Target, an excisionase family protein from Synechococcus sp. CBW1108: MRIPTLTPLNPKWVAQRAAADQLGISERTLLRWRTAGFLKLGVHYRRKFPAPNSPLLYQLELCERAMIQACARDARTLELVGA

Starting binder, a 124-residue nanobody: QVQLVESGGGSVQAGGSLRLSCAASGSISSKYVMAWFRQAPGKGREGVAVISSNGVSYDAVKGRFTISQDNAKNTLYLQMNSLKPEDTAMYYCAALRLNLSGTFPRALASGSYWGQGTQVTVSS

Predicted structure:
Amino acid sequence: MRIPTLTPLNPKWVAQRAAADQLGISERTLLRWRTAGFLKLGVHYRRKFPAPNSPLLYQLELCERAMIQACARDARTLELVGA
Amino acid sequence: QVQLVESGGGSVQAGGSLRLSCAASGSISSKYVMAWFRQAPGKGREGVAVISSNGVSYDAVKGRFTISQDNAKNTLYLQMNSLKPEDTAMYYCAALRLNLSGTFPRALASGSYWGQGTQVTVSS
Repeated sequence: MRIPTLTPLNPKWVAQRAAADQLGISERTLLRWRTAGFLKLGVHYRRKFPAPNSPLLYQLELCERAMIQACARDARTLELVGA
Repeated sequence: QVQLVESGGGSVQAGGSLRLSCAASGSISSKYVMAWFRQAPGKGREGVAVISSNGVSYDAVKGRFTISQDNAKNTLYLQMNSLKPEDTAMYYCAALRLNLSGTFPRALASGSYWGQGTQVTVSS
């Protein structure tokens, strides 16, 4: 595993709709990933304001990296097709 | 339909470098991610590096491997540096079909495409 930098290559933090659009998923799916713990507070998303009901901002590059890493990581979930 | 053909494998001494290529025929939609996997004798197949259609990448070998793609040539690359004997394996190119609708993203075995593999052997 490559050691990630202290800052992402793209420092963009975006609101929920933009994050979902850029990841190619629905806002409902983004919520599911967050509430299931796949996305981590302070890494993949943060509060916009220091308030309990604050909207969330997402770090796009880290969210996309988590997505593609999860898709490639477990060889047991990937089987050869055919033969 | 998509066909993937790997090349660039071979034998190299530890500390050396190799560059693998994967030529894709046909169109690969944005719902796929491109990846390299490897399988050593007696072990399961494991993901080594992956790149999204947006160019975001991840590698599992501590920054020693770099995945890249050339969309104009429909070609995926794996630059392998600082090779170690434990990197000896059959290396496979893959186009992974994504399932993004659950509580976490995952690749589906059904509908993914795989190459036939290219052997990399690293001697000490």

Residues are numbered sequentially along each chain, not by an antibody scheme. At the outset, the binder's CDR2 lies against target E64, R65, I68 and Q69, while its CDR3 covers a largely hydrophobic patch formed by target I25, W33, F38 and M67 and extends to C71 and A72. Binder framework residues touch target A72 and L80. All structures and outcomes here are computed predictions, and none comes from an assay. Each step makes one or two substitutions in the template, the best binder so far.

Step 1, L100M in CDR3, ranks worse than the template. Methionine reaches the same target residues as leucine, I25, W33 and M67, while elsewhere binder F37 loses contact with target A72. The patch may prefer a less flexible side chain, though the contacts do not settle this.

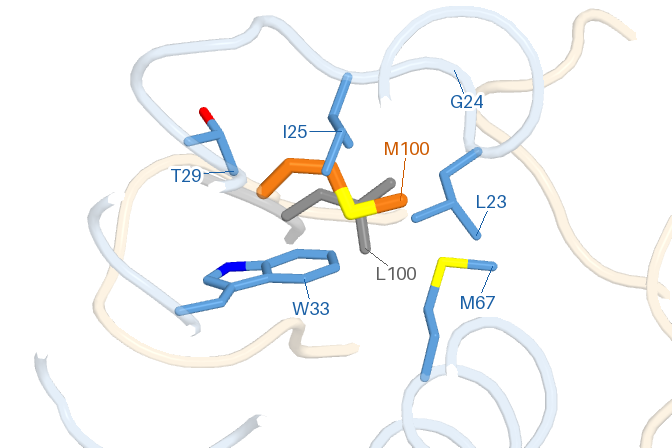
L100M beside target I25, W33 and M67, with the old side chain in gray, the new one in orange and target residues in blue. Dashes in these pictures mark polar contacts in a single prediction; the text goes by what most predictions agree on, which may be fewer bonds.

In step 2, L96T in CDR3 is predicted to be severely damaging. Leucine rests on target A72, whereas the threonine variant cannot be placed on the target with confidence. A shorter, more polar side chain is probably a poor partner for that alanine's methyl group.

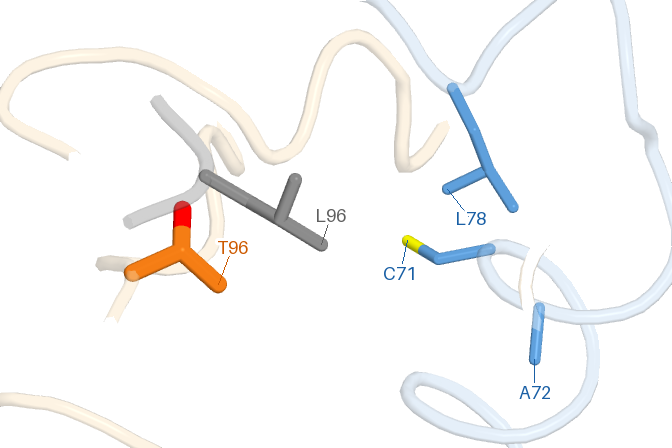
L96T with target C71, A72 and L78.

Step 3 makes S57L in CDR2, and predicted affinity is lower. Serine only grazes target R65 and I68, and the leucine variant has no reliable binding arrangement. The extra bulk may disturb the loop, but the contacts offer little evidence.

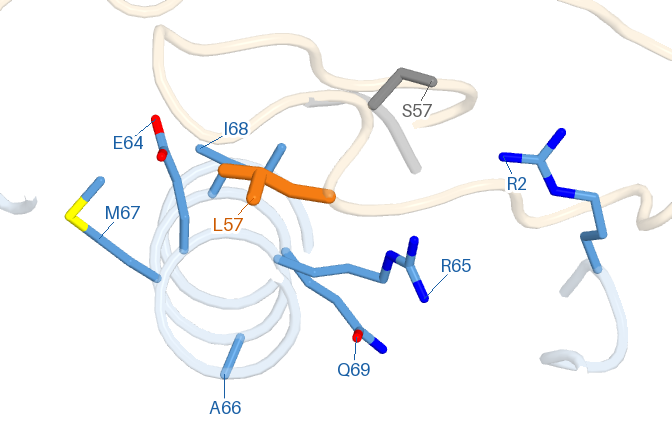
S57L laid onto the template's pose, near target R65, I68 and Q69.

R106K, the CDR3 substitution of step 4, is predicted to be tolerated, with essentially no change in rank. Both side chains are long and positively charged, and both just brush target C71. Binder F37 again loses target A72, so that contact appears dispensable. The template keeps arginine.

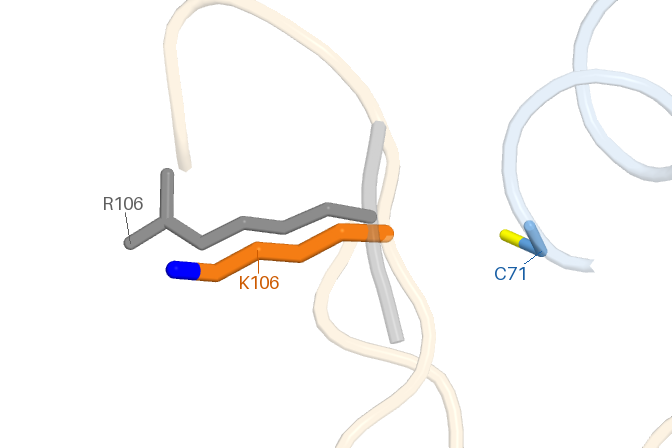
R106K beside target C71.

Step 5, F104W in CDR3, is computed to be about neutral. Phenylalanine lies against target F38, and tryptophan keeps that contact and adds G37 as the binder shifts. The site seems to accept either aromatic ring without rewarding the larger one, and phenylalanine stays.

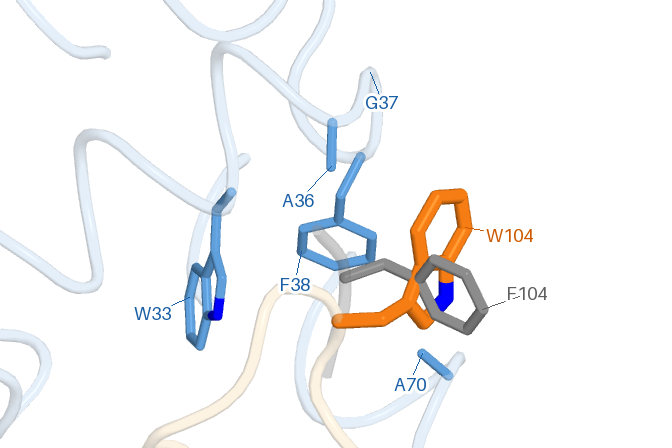
F104W with target W33, G37 and F38.

In step 6, Y58A in CDR2 ranks better. Tyrosine contacts target Q69, while alanine contacts both Q69 and R65. Since the smaller residue reaches more of the target, removing the ring may let CDR2 settle closer to this helix. A58 enters the template.

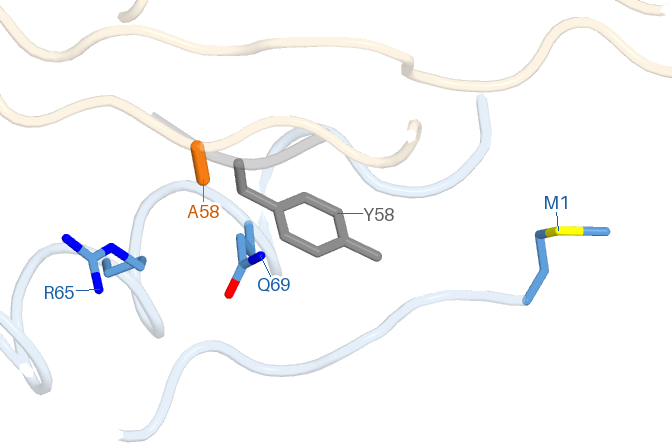
Y58A near target R65 and Q69.

Step 7, N54L in CDR2, is computed to be unfavorable. Asparagine hydrogen-bonds to target E64; leucine still touches the glutamate but has no side-chain donor to offer it. The binder shifts, gaining CDR3 contacts with target R32 and A36 while binder A58 leaves target R65 and Q69. The lost hydrogen bond is a likely contributor.

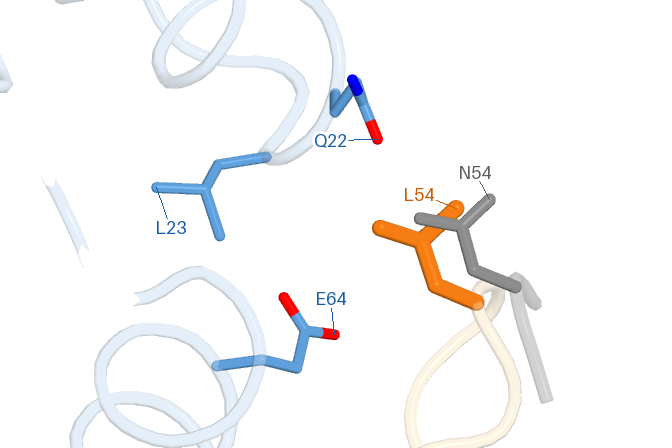
N54L with target Q22, L23 and E64.

Step 8 combines S57D in CDR2 with S110K in CDR3, and the pair ranks far worse. In the template, S57 has only marginal contact with target R65 and I68, and S110 has no consistent partner. The variant's placement is uncertain, and the loss cannot be assigned to either new charge.

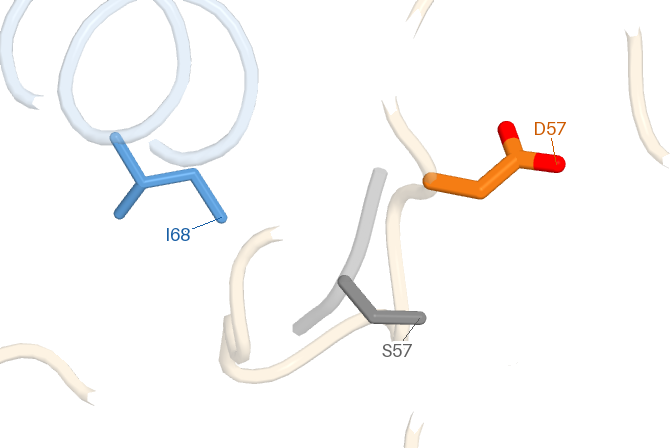
S57D laid onto the template's pose, beside target I68.

With V56K in CDR2, step 9 gives much lower predicted affinity. Valine sits against target E64 and R65, and no dependable complex emerges with lysine. Although lysine could in principle pair with the glutamate, it may be too long for this space or be repelled by the arginine.

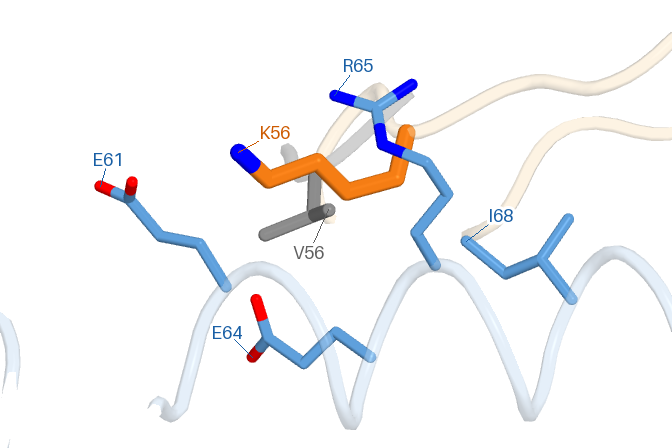
V56K among target E61, E64, R65 and I68.

Step 10, R106L in CDR3, is predicted to be highly damaging. Arginine only skims target C71 and E79, yet the leucine variant lacks a trustworthy pose. Because lysine is tolerated here, a positive charge or a long polar side chain probably matters more than these light contacts suggest.

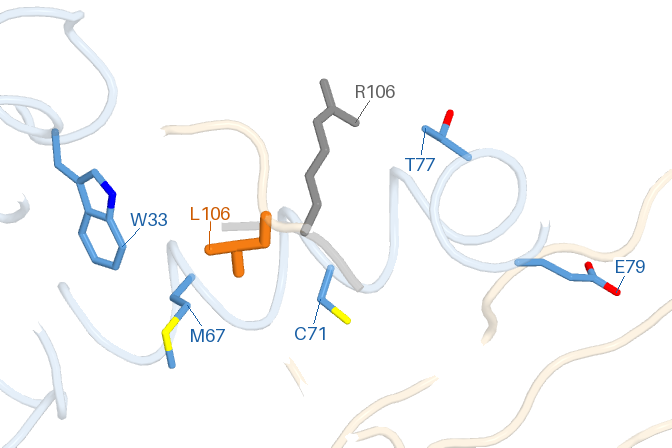
R106L near target C71, T77 and E79.

In step 11, L96A in CDR3 ranks far worse. As with threonine, replacing the leucine that touches target A72 leaves the complex poorly defined. Alanine adds no polar group, so the two results together suggest a need for hydrophobic bulk, whether to reach the target or to support the loop.

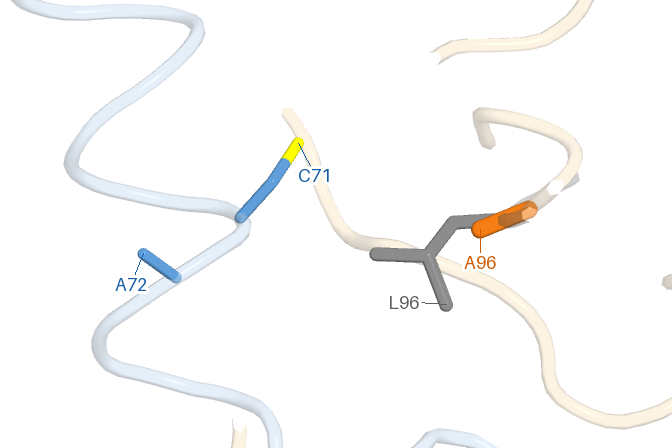
L96A beside target C71 and A72.

V56L in CDR2, step 12, is computed to be strongly unfavorable. Leucine keeps valine's contact with target E64 but not with R65. The binder moves, and its S52 loses a hydrogen bond to E64, despite new CDR3 contacts with target A36 and D74. Leucine is uncharged, so excess length is the simplest explanation that also covers lysine.

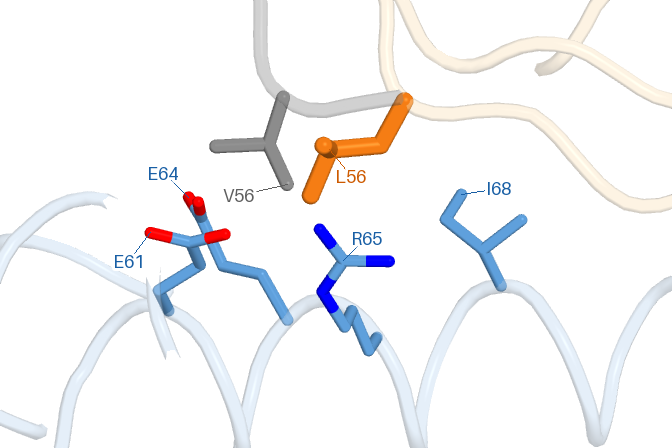
V56L among target E61, E64, R65 and I68.

Step 13, A107L in CDR3, is predicted to be advantageous. Alanine touches target C71 and shares a backbone hydrogen bond with E79. Leucine spans target C71, D74 and A75, and its backbone bonds to D74 instead. The binder repositions: its framework G47 forms a backbone hydrogen bond with target A75, and the backbones of its L100 and G102 bond to target R32, while its F37 and L96 leave target A72. Leucine plausibly fills space along the helix that alanine leaves empty, and it is carried forward.

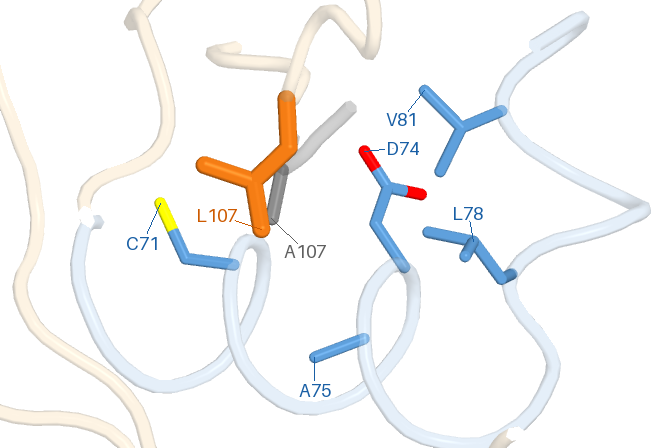
A107L with target C71, D74, A75, L78 and V81.

Step 14 pairs the reversion L107A with L108F, both in CDR3, and predicted affinity is lower. Alanine retains the backbone bond to target D74 but gives up the packing against C71, D74 and A75. Position 108 trades a faint contact with target V81 for one with L78, and the hydrogen bonds gained by binder G47, L100 and G102 disappear. This fits a preference for leucine at 107, although the two substitutions are not separated.

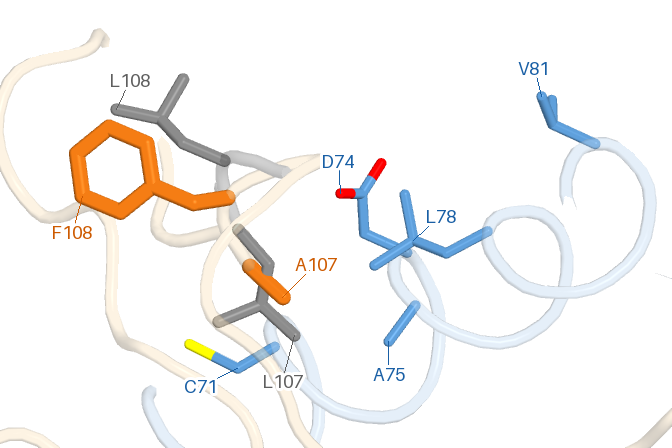
L107A and L108F near target C71, D74, A75, L78 and V81.

In step 15, L100F in CDR3 ranks worse. Both residues lie on target I25 and W33 and bond to R32 through the backbone, but phenylalanine lacks leucine's backbone bond to target T29. In this template the ring finds no new partner, which may leave that loss uncompensated.

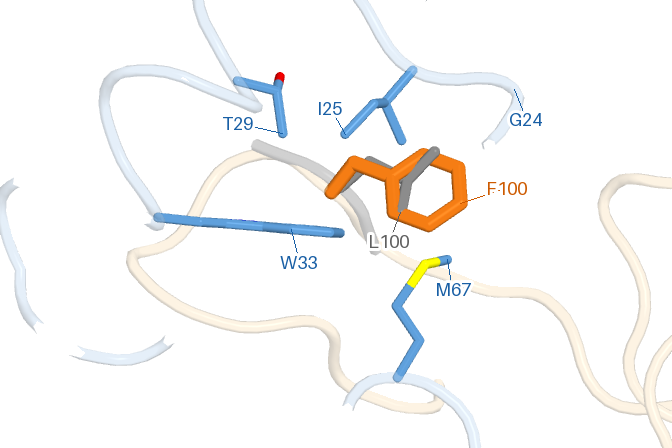
L100F with target I25, T29, W33 and M67.

Step 16, L107F in CDR3, gives sharply lower predicted affinity. Leucine fits against target C71, D74 and A75, whereas the phenylalanine variant has no convincing position on the target. With alanine also ranking below leucine, this site appears to suit a medium aliphatic side chain, and a rigid ring may be too large.

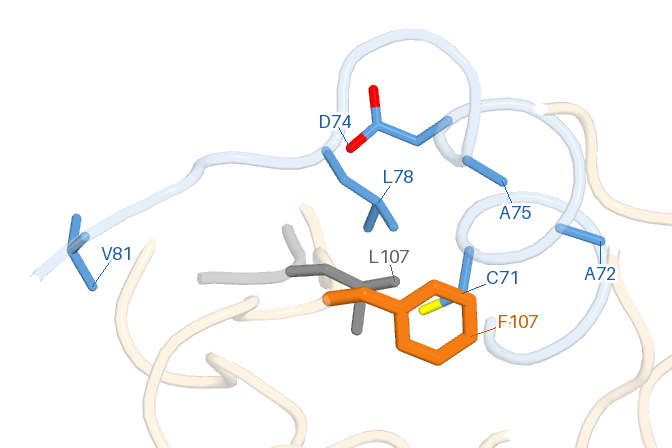
L107F near target C71, A72, D74 and A75.

N99D in CDR3, step 17, is computed to be favorable. Asparagine has no persistent target contact, and aspartate only just reaches target V81, so the contacts do not explain the gain. An effect on loop shape or longer-range electrostatics is possible. The template takes D99.

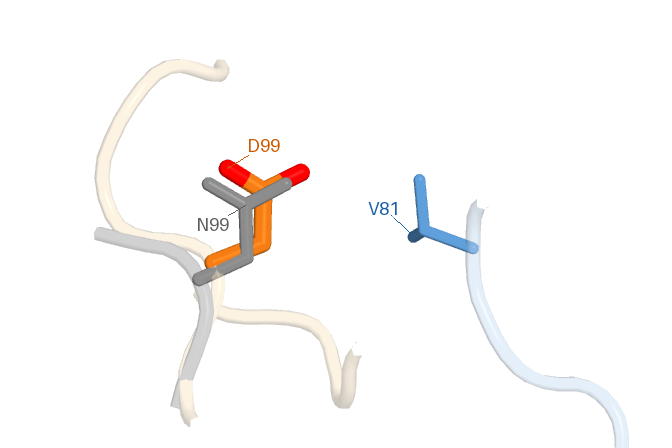
N99D beside target V81.

Step 18 combines S52N in CDR2 with L100F in CDR3, and the pair ranks better. Serine by now only grazes target I68, while the longer asparagine hydrogen-bonds to target E64. Phenylalanine keeps leucine's contacts with target I25, W33 and R32 and adds M67. Nearby, binder A58 gains target I68 and binder V56 loses target R65. L100F alone ranks worse in step 15, which makes the new hydrogen bond a plausible source of the gain, but that earlier template lacks D99 and S52N is not tested alone. Both substitutions are kept.

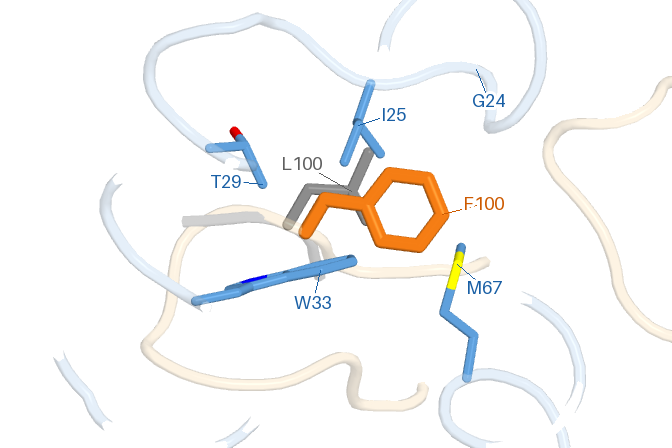
L100F with target I25, T29, W33 and M67.

In step 19, T103N in CDR3 is predicted to be damaging. Either residue touches target A36, but with asparagine, binder A109 loses target A83 and binder W114 loses target L78. Threonine's branched side chain may suit the alanine or steady the loop better, and it remains in place.

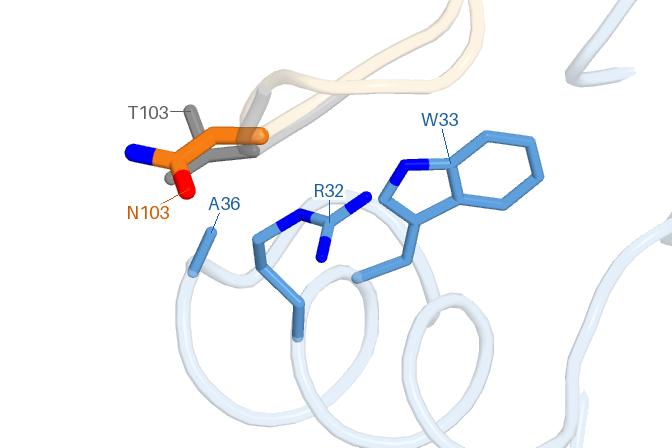
T103N with target R32, W33 and A36.

The best design overall is that of step 18, which carries S52N, Y58A, N99D, L100F and A107L. It ranks far better than the starting binder, and its interface is predicted with confidence.

Final binder: QVQLVESGGGSVQAGGSLRLSCAASGSISSKYVMAWFRQAPGKGREGVAVINSNGVSADAVKGRFTISQDNAKNTLYLQMNSLKPEDTAMYYCAALRLDFSGTFPRLLASGSYWGQGTQVTVSS

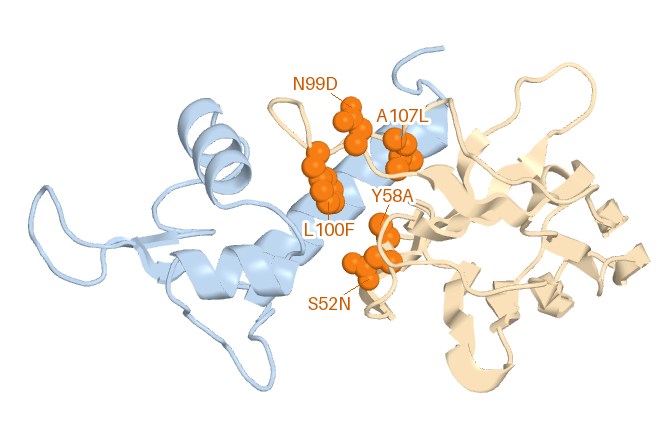
The final complex, with the target in pale blue, the binder in pale orange and side chains that differ from the start as orange spheres.

The predictions favor a binder that covers the target's hydrophobic patch and stays close to the helix running from E64 to A75. In CDR3, F100, F104 and P105 together cover target I25, W33, F38 and M67, while the backbone at 100 to 102 hydrogen-bonds to target R32. Position 104 accepts either aromatic tested, whereas phenylalanine at 100 is supported only in the company of N52 and D99. Threonine is preferred at 103 and aspartate at 99.

Along the helix, the favored CDR2 has hydrogen-bond donors at 52 and 54 for target E64 and compact side chains at 56 and 58 against target I68. Further on, position 107 favors leucine against target C71, D74 and L80, and 106 favors a positive side chain, with arginine forming a salt bridge to target D74 in the final model. Binder residues 106 to 109 also hold the target's C-terminal tail, partly through backbone hydrogen bonds, and framework F37, R45 and W114 meet target L78.

The predictions argue against longer side chains at 56, leucine at 54, 57 or 106, methionine at 100 and phenylalanine at 107. They also argue against shrinking L96, although that residue no longer packs against the target in the final model.